The target is a SarA/Rot family transcriptional regulator from Staphylococcus pseudintermedius.

Target sequence: MYTEIKKKYSLTYEELFILTFILEHQQETYNVKDIIRSSKFKPYYITKAMQKLKDFGFLTKKRNEQDERTVIIEVSKEQYEKIASLFNEIETLL

Starting minibinder: HPPPAAEILRRQLREIRPRLATDDPERILREVRRYVREVKPYLSKEEIAELAAAALSFYVRAARRDPSLSPAQRRRALRVAHRILHVMASVAGE

Here is the predicted structure of the unmutated complex.
């Protein structure tokens, strides 16, 4: 018994957290450390989830030019709308 | 016939929505932990994850759209919603 999300994306708890964090804060950019800190999931799993979400086209990753250890994500208006549409589909499960 | 375990958990999660802004968060989290533990023998980890996703989507949108919530209540409901996701992930992985 699978959701349309599972069929299309196979999203994990970490990926869902990241996407809802984005929907909640509605910013154009996010520091990945802030997302990790607020998630209570291990950093490795958040970082892996970020890469999968980037590969699916929900966000763009960028390294800070002044500190290559700092990872920033960017979420365009188009990407935000894609995320919101996904959660409209998810809600039908409940 | 008896309701499927998924329908039981779905109903329990829907009934939490109006309590997110006002009820004791620790009581809510204890109830969610119990709900997930009770259905674990009957649901796969994937089924629990699907319901967690649906519940989180429902809680986040409900909190954003509820005009009766003060800004502080809205932030609290969103924080509790994310804590619920974390608890469900933790119990499902036990």
């Amino acid at each position: 018994m699978y959701t349309e999300i599972k069929k299309k994306y196979s999203l994990t708890y970490e990926e869902l957290f990241i996407l809802t964090f984005i929907l909640e804060h509605q910013q154009e950019t996010y520091n990945v450390k802030d997302i990790i800190r607020s998630s209570k999931f291990k950093p490795y799993y958040i970082t892996k989830a970020m890469q999968k979400l980037k590969d699916f086209g929900f966000l763009t990753k960028k390294r800070n030019e002044q500190d290559e250890r700092t990872v920033i994500i960017e979420v365009s208006k188009e990407q935000y709308e894609k995320i919101a549409s996904l959660f409209n589909e998810i809600e039908t499960l409940l | 016939h008896p309701p499927p375990a998924a329908e039981i958990l779905r109903r329990q999660l829907r009934e939490i929505r109006p309590r997110l802004a006002t009820d004791d968060p620790e009581r809510i989290l204890r109830e969610v932990r119990r709900y997930v533990r009770e259905v674990k023998p009957y649901l796969s980890k994937e089924e629990i994850a699907e319901l967690a996703a649906a519940a989180l989507s429902f809680y986040v949108r409900a909190a954003r759209r509820d005009p009766s919530l003060s800004p502080a209540q809205r932030r609290r409901a969103l924080r509790v919603a994310h804590r619920i996701l974390h608890v469900m992930a933790s119990v499902a992985g036990e």

Every structure and binding outcome here is a computer prediction, not a measurement.

## Design 1

Does Leu56→Glu + Ala89→Pro strengthen the binder's predicted hold on the target?

Result: No, predicted binding gets weaker.

In the starting design, Leu56 in helix 3 rests against the target's Thr20, and Ala89 in helix 4 against its Tyr13 and Phe41. The variant has no reliable pose. Burying a charge and putting proline in a helix are both plausible causes. The starting design remains the current lead.

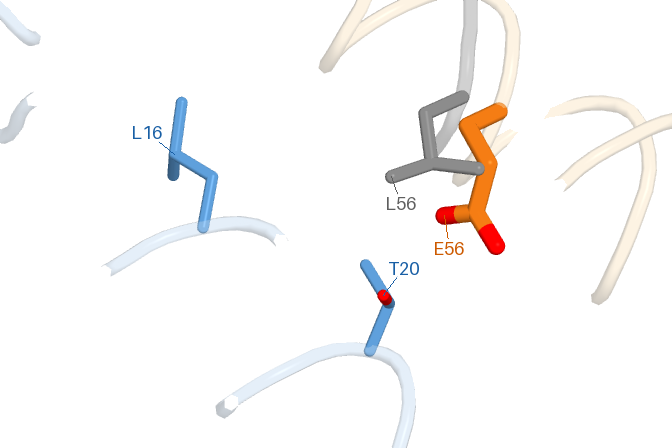
Leu56→Glu beside the target's Leu16 and Thr20, with the old side chain gray, the new one orange and target residues blue. Throughout, dashed lines are the polar contacts of just the one model drawn; the description keeps to bonds found in a majority of the models.

## Design 2

What is the verdict on His86→Glu: tighter, looser or the same predicted binding?

Result: Tighter.

His86, in helix 4, lies against the target's Lys40. Glutamate keeps that contact, hydrogen bonds to the lysine's backbone and also reaches Phe41. An acid beside a lysine looks attractive, but no salt bridge appears, and simply removing histidine may be what helps. This becomes the current lead.

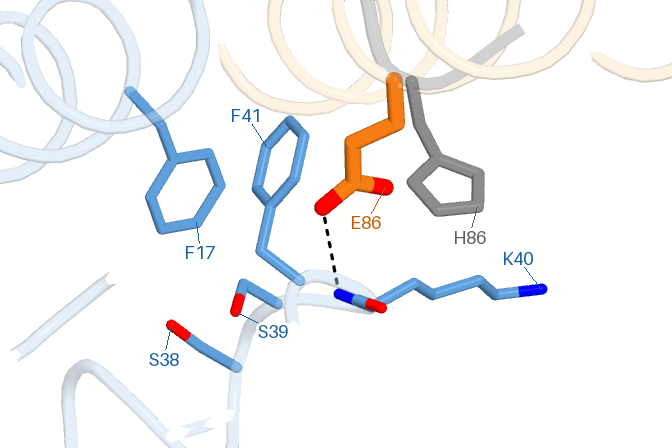
His86→Glu with the target's Ser38, Ser39, Lys40 and Phe41.

## Design 3

How does Leu13→Asp alter the modelled interaction?

Result: The interaction is greatly diminished.

Leu13, in helix 1, only grazes the target's Leu94, yet with aspartate the binder finds no convincing pose. So light a contact hardly explains the loss. The leucine may help hold the binder's own helices together, a job that suits a short, charged side chain poorly.

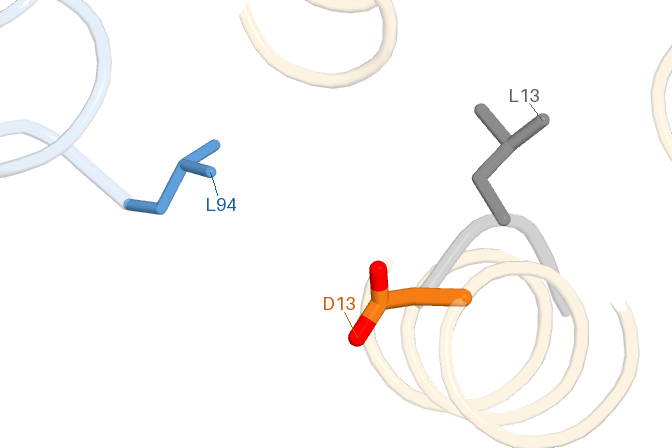
Leu13→Asp near the target's Leu94.

## Design 4

Is the Ala92→Trp variant predicted to bind worse than the current lead?

Result: Yes, far worse.

Ala92, near the end of helix 4, just brushes the target's Tyr13. Tryptophan could in principle stack against that ring, but the complex no longer settles into a clear arrangement. There is probably no room for so large a side chain.

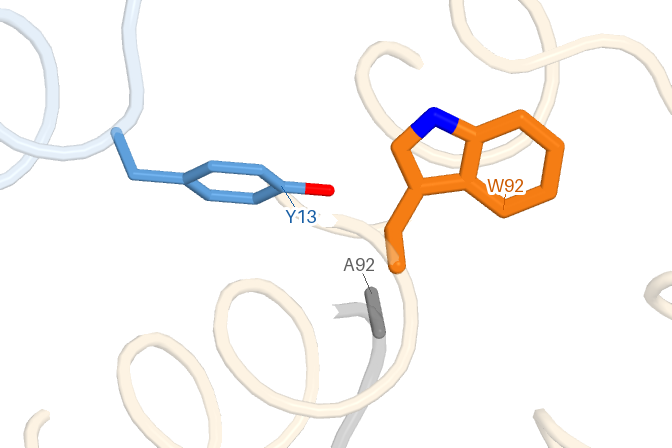
Ala92→Trp near the target's Tyr13.

## Design 5

Does Arg10→Gln + Leu51→Met + Ala52→Leu + Arg75→Glu compromise predicted binding?

Result: Yes, severely.

In the current lead, Arg10 hydrogen bonds to the backbone of the target's Leu93 and leans on Leu94, while Ala52 sits against the target's Tyr13. Leu51 and Arg75 are marginal, skimming the target's Leu94 and Glu24 respectively. No dependable pose emerges for the variant. A lost hydrogen bond, crowding at Tyr13 or repulsion from Glu24 could each contribute.

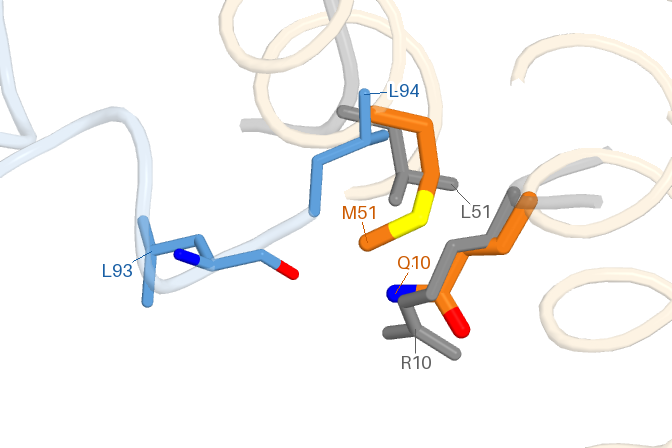
Arg10→Gln and Leu51→Met with the target's Leu93 and Leu94, the variant laid onto the earlier design's pose.

## Design 6

Would one expect Arg61→Gln + Leu78→Ile to bind less well than the current lead?

Result: No, better binding is expected.

Arg61, in helix 3, forms a salt bridge with the target's Glu91. Glutamine instead lies against Phe87 and Glu91 and hydrogen bonds to Asn88. The binder's Arg65, one turn along, takes over the salt bridge and also bonds to Asn88. In helix 4, Ile78 touches the target's Glu24 as leucine did. Some contacts go, including backbone hydrogen bonds from the binder's Ser57 and Arg64. The new polar arrangement may explain the gain, though neither edit is tested alone. Both join the current lead.

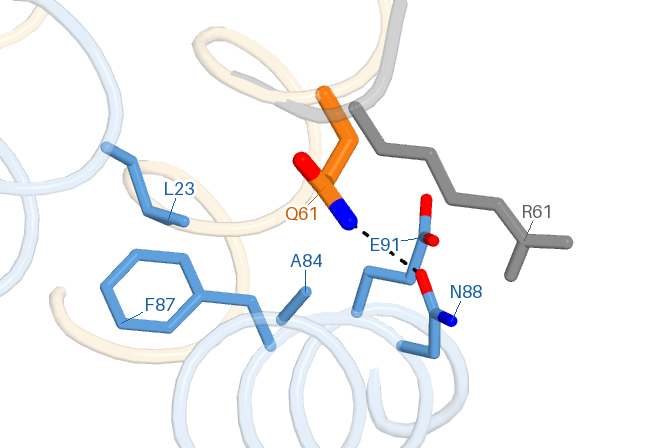
Arg61→Gln with the target's Phe87, Asn88 and Glu91.

## Design 7

Does Leu56→Phe strengthen predicted binding?

Result: No, it weakens it.

Phenylalanine meets the same target residues as leucine, Leu16 and Thr20, so the contacts alone don't explain the drop. A rigid ring may fit this spot less comfortably, adding bulk without finding a new partner.

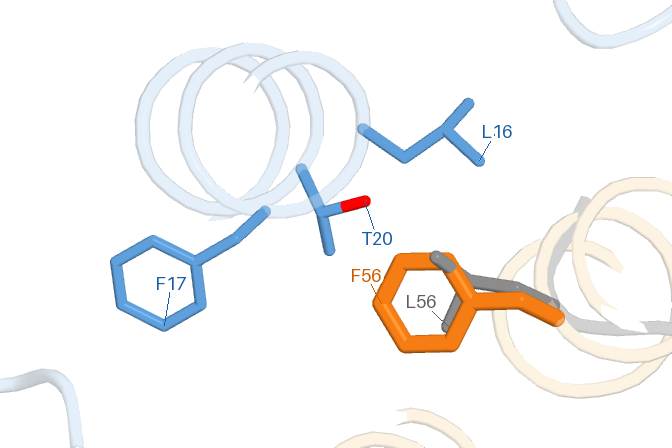
Leu56→Phe with the target's Leu16, Phe17 and Thr20.

## Design 8

Is Gln61→Arg + Arg64→Lys predicted to bind tighter, looser or the same?

Result: Much looser.

Arg61 regains its salt bridge with the target's Glu91 and bonds to Asn88, but gives up glutamine's contact with Phe87. Position 64, also in helix 3, trades a hydrogen bond to the target's Tyr80 for one to the backbone of Leu23. The binder's Arg65 lets go of Asn88, and Leu56 and Ser57 lose hydrophobic partners. Despite new contacts earlier in the helix, the restored salt bridge seems a poor exchange, although either edit could be responsible.

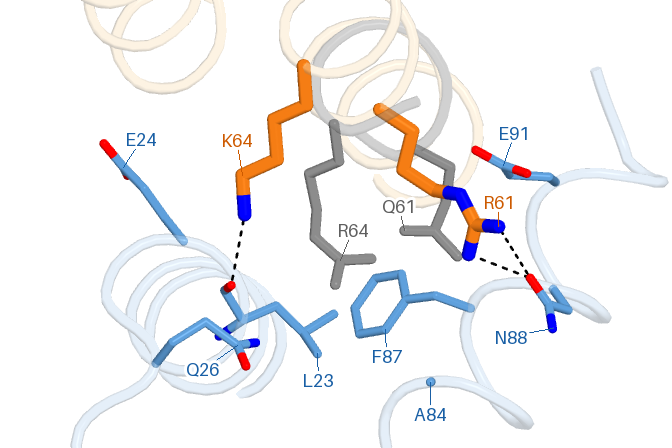
Gln61→Arg and Arg64→Lys with the target's Leu23, Phe87, Asn88 and Glu91.

## Design 9

What does Ile78→Lys do to the modelled interaction?

Result: The interaction is diminished.

Lysine might seem a natural partner for the target's Glu24, but it merely rests against it, as isoleucine does, without a salt bridge. Elsewhere the binder's Ser57 gains backbone hydrogen bonds, while Gln61 slips off the target's Phe87. The edit apparently gives up a hydrophobic side chain without earning an ion pair.

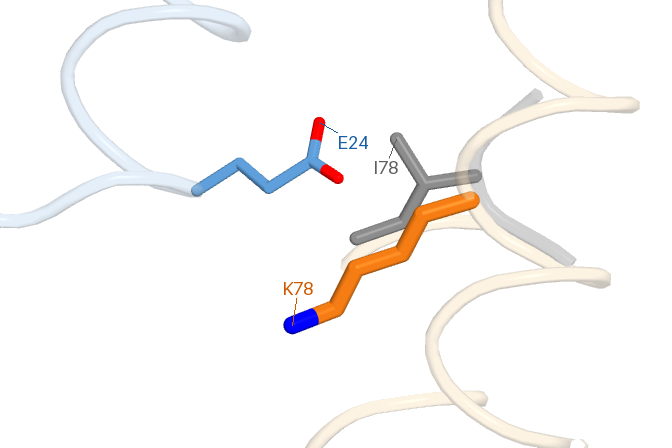
Ile78→Lys beside the target's Glu24.

## Design 10

Is the Leu51→Ile variant worse in predicted binding than the current lead?

Result: No, they're comparable.

Either side chain at this helix 3 position makes only glancing contact with the target's Leu94. Swapping isomers at the fringe changes little, and the current lead keeps leucine.

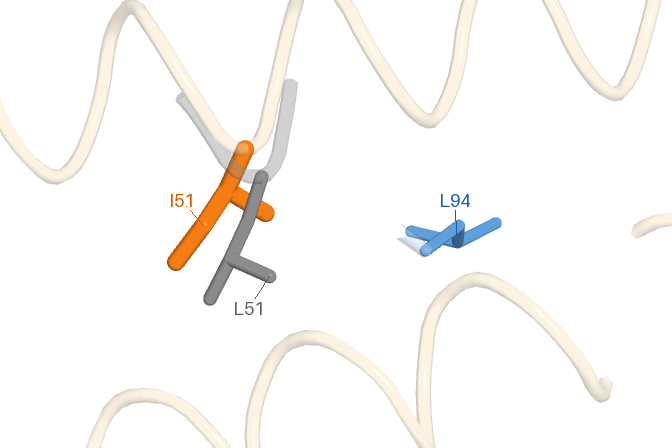
Leu51→Ile near the target's Leu94.

## Design 11

Does Ala54→Val compromise modelled binding?

Result: Yes, it does.

Ala54, in helix 3, nestles against the target's Leu93 and Leu94. Valine keeps both and reaches Tyr2 and Ile90 too, but the binder's Leu13 and Ala55 lose touch with Leu94. The branched side chain probably pries apart a close fit, so touching more residues brings no benefit.

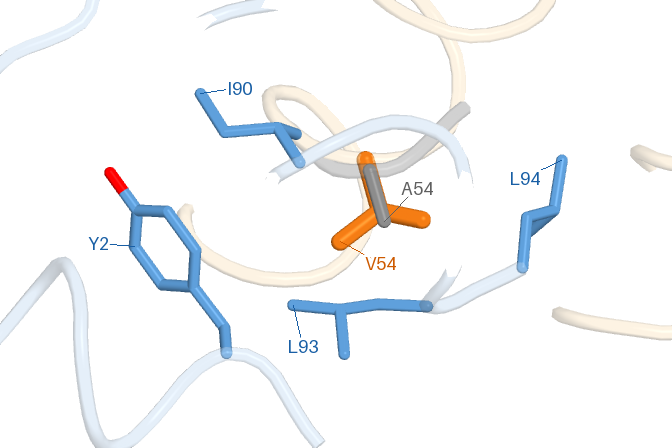
Ala54→Val with the target's Tyr2, Ile90, Leu93 and Leu94.

## Design 12

Would one expect Glu50→Leu + Leu51→Phe + Ala53→Val + Ala54→Ile to bind less well than the current lead?

Result: Yes, weaker binding is predicted.

These edits make helix 3 more hydrophobic and shift the pose. Leu50 and Phe51 reach the target's Tyr2, which their predecessors did not. Val53 spreads from the target's Leu16 to Tyr13 and Phe17, and Ile54 gains Ile5 and Ile90 but leaves Leu93. As with valine at 54, the binder's Leu13 and Ala55 come away from Leu94. That points to crowding again, though the blame may be shared.

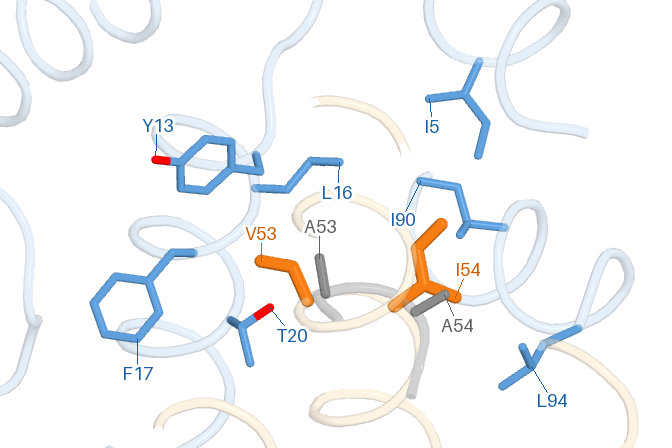
Ala54→Ile and Ala53→Val with the target's Ile5, Tyr13, Leu16, Phe17, Ile90 and Leu94, the old binder laid onto the new pose.

## Design 13

Does Glu86→Ala strengthen predicted binding?

Result: Yes, by a wide margin.

By now Glu86 simply rests on the target's Lys40, and alanine does the same. The differences lie elsewhere: the binder's Ser57 hydrogen bonds to the target's backbone at Phe87 and Glu91, and Arg64 at Leu23, while Gln61 and His82 each lose some packing. Since alanine beats glutamate, which beat histidine, the position evidently needs no charge. A small, helix-friendly residue may let the binder seat better. Ala86 enters the current lead.

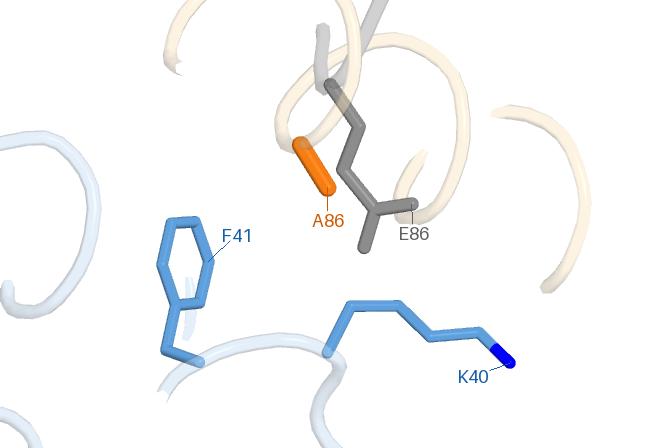
Glu86→Ala with the target's Lys40 and Phe41.

## Design 14

What is the call on Phe58→Leu: tighter, looser or the same predicted binding?

Result: About the same.

Both side chains pack from helix 3 against the target's Leu94. Hydrophobic contact seems to be enough, with no need for a ring. The current lead keeps phenylalanine.

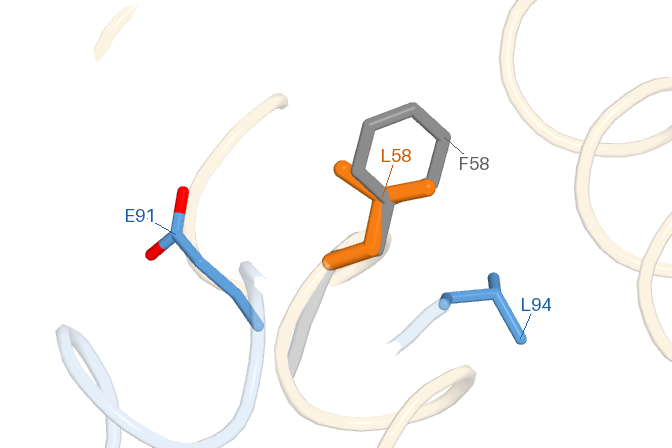
Phe58→Leu with the target's Glu91 and Leu94.

## Design 15

How does Leu13→Lys + Glu46→Gln + Leu56→Trp + Ala89→Gly change the predicted interaction?

Result: It is sharply diminished.

Leu13 normally meets the target's Leu94, Leu56 its Leu16 and Thr20, and Ala89 its Tyr13, while Glu46 hardly reaches Lys6. The variant yields no trustworthy pose. Charge at 13 and a ring at 56 have each fared badly already, and glycine tends to loosen helices, so several causes are plausible.

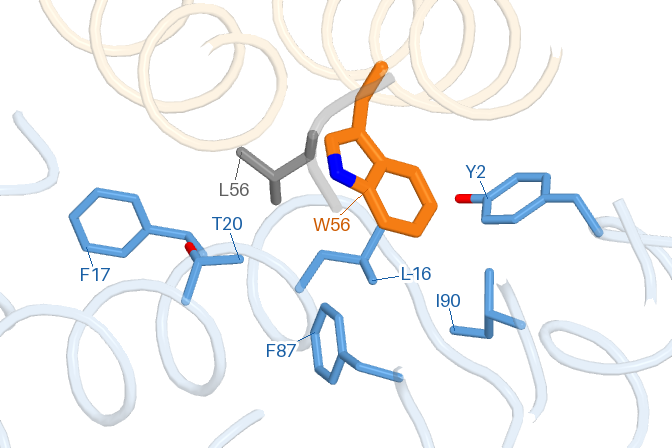
Leu56→Trp among the target's Leu16, Phe17, Thr20, Phe87 and Ile90.

## Design 16

Is Phe58→Met + Arg65→Ile predicted to bind worse than the current lead?

Result: Yes, much worse.

Met58 retains the target's Leu94 and adds Glu91. Ile65, however, finds no lasting partner, forfeiting arginine's hydrogen bond to Asn88 and salt bridge with Glu91. The binder's Gln61 picks up a bond to Glu91, but Leu13 and Ser57 lose contacts. Since position 58 tolerates leucine, the loss of Arg65 is the likelier cause, though it isn't isolated.

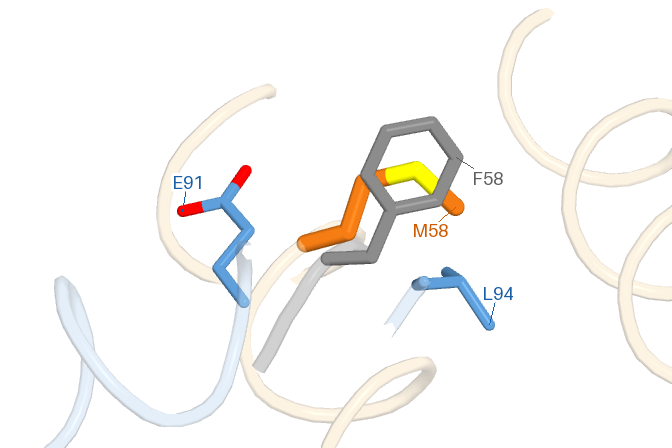
Phe58→Met with the target's Glu91 and Leu94.

## Design 17

Does Glu50→Val + Ser57→Ala + Arg64→Met + Leu85→Tyr compromise predicted binding?

Result: It doesn't; it strengthens it.

Val50 gives up a salt bridge with the target's Lys6 and only skims Leu93. Ala57 sheds serine's backbone hydrogen bonds but stays tucked against the target's Phe87, Ile90 and Glu91. Met64 exchanges bonds to Leu23 and Tyr80 for packing on Glu24. In helix 4, Tyr85 keeps the target's Tyr13 and Leu16 while releasing Phe17 and Phe41.

The neighbors adjust too. The binder's Ala49 and Ala52 leave Tyr13, while Leu56 now packs against it and His82 hydrogen bonds to it. Gln61 returns to the target's Phe87. Better overall fit may outweigh the lost polar bonds, but no single edit can be credited. All four pass into the current lead.

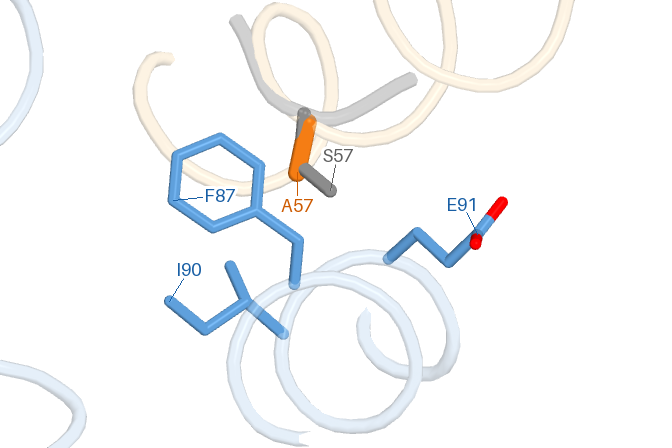
Ser57→Ala with the target's Phe87, Ile90 and Glu91.

## Design 18

Would one expect Ala54→Ser + Ala57→Ser + Gln61→Arg + His82→Arg to bind less well than the current lead?

Result: Yes, far weaker binding is predicted.

The serines bring hydroxyls to the target's hydrophobic patch around Ile90, and only Ser57 finds a hydrogen bond there. Arg61 keeps glutamine's partners and adds a bond to the backbone of the target's Ala84. Arg82 forms a salt bridge with Glu24 but no longer packs on the target's Tyr13 or Thr20, and the binder's Leu56 also leaves Tyr13. The extra polar bonds may not repay the cost of burying polar groups and disturbing the packing.

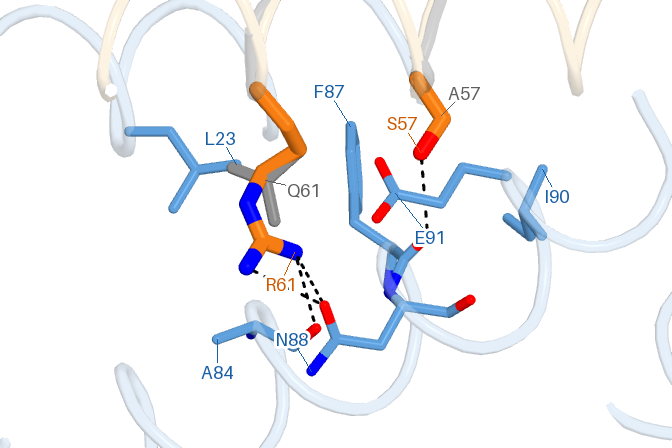
Gln61→Arg and Ala57→Ser with the target's Ala84, Phe87, Asn88, Ile90 and Glu91.

## Design 19

Does His82→Phe strengthen modelled binding?

Result: No, it gets weaker.

From helix 4, His82 packs against the target's Tyr13, Phe17 and Thr20 and hydrogen bonds to Tyr13 and Thr20. Phenylalanine keeps the packing and adds Leu16, but cannot make those bonds, and the binder's Leu56 loses Tyr13 and Thr20. Histidine seems to suit the site because it is both a compact ring and a hydrogen-bonding partner.

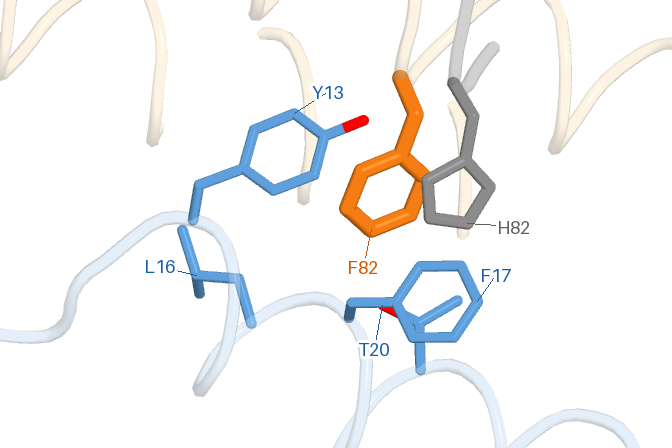
His82→Phe with the target's Tyr13, Leu16, Phe17 and Thr20.

## What the target wants

The best binder is design 17, predicted to bind far better than the start, with a confidently modelled interface. It carries Glu50→Val + Ser57→Ala + Arg61→Gln + Arg64→Met + Leu78→Ile + Leu85→Tyr + His86→Ala.

Final sequence: HPPPAAEILRRQLREIRPRLATDDPERILREVRRYVREVKPYLSKEEIAVLAAAALAFYVQAAMRDPSLSPAQRRRAIRVAHRIYAVMASVAGE

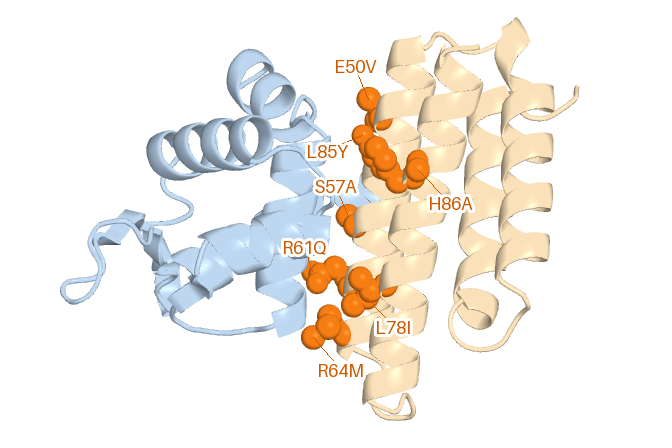
The final complex, with the target pale blue, the binder pale orange and side chains that differ from the start as orange spheres.

The predictions favor small, nonpolar residues where helix 3 lies closest to the target's Phe87, Ile90, Leu93 and Leu94. Ala54 outperforms valine, and Ala57 belongs to the best combination. Leu94 is surrounded by the binder's Leu13, Ala55 and a hydrophobic residue at 58, either phenylalanine or leucine, while Arg10 and Arg14 hydrogen bond to the nearby backbone.

Against the target's Tyr13, Leu16, Phe17 and Thr20, they favor leucine at 56 and a ring that can hydrogen bond at 82, namely histidine, with Tyr85 alongside. Alanine is the best residue tried at 86.

At the polar edges, the favored design meets the target's Asn88 and Glu91 with Gln61 and Arg65, though that evidence comes from combined edits. Met64 and Ile78 pack against the target's Glu24, and Arg79 supplies its salt bridge.

The predictions argue against charge at binder position 13, extra bulk at 54, 56 or 92, lysine at 78 and phenylalanine at 82. Less directly, they caution against restoring arginine at 61, removing it from 65, or placing proline or glycine at 89. Overall, they favor a close fit over larger side chains or additional polar bonds.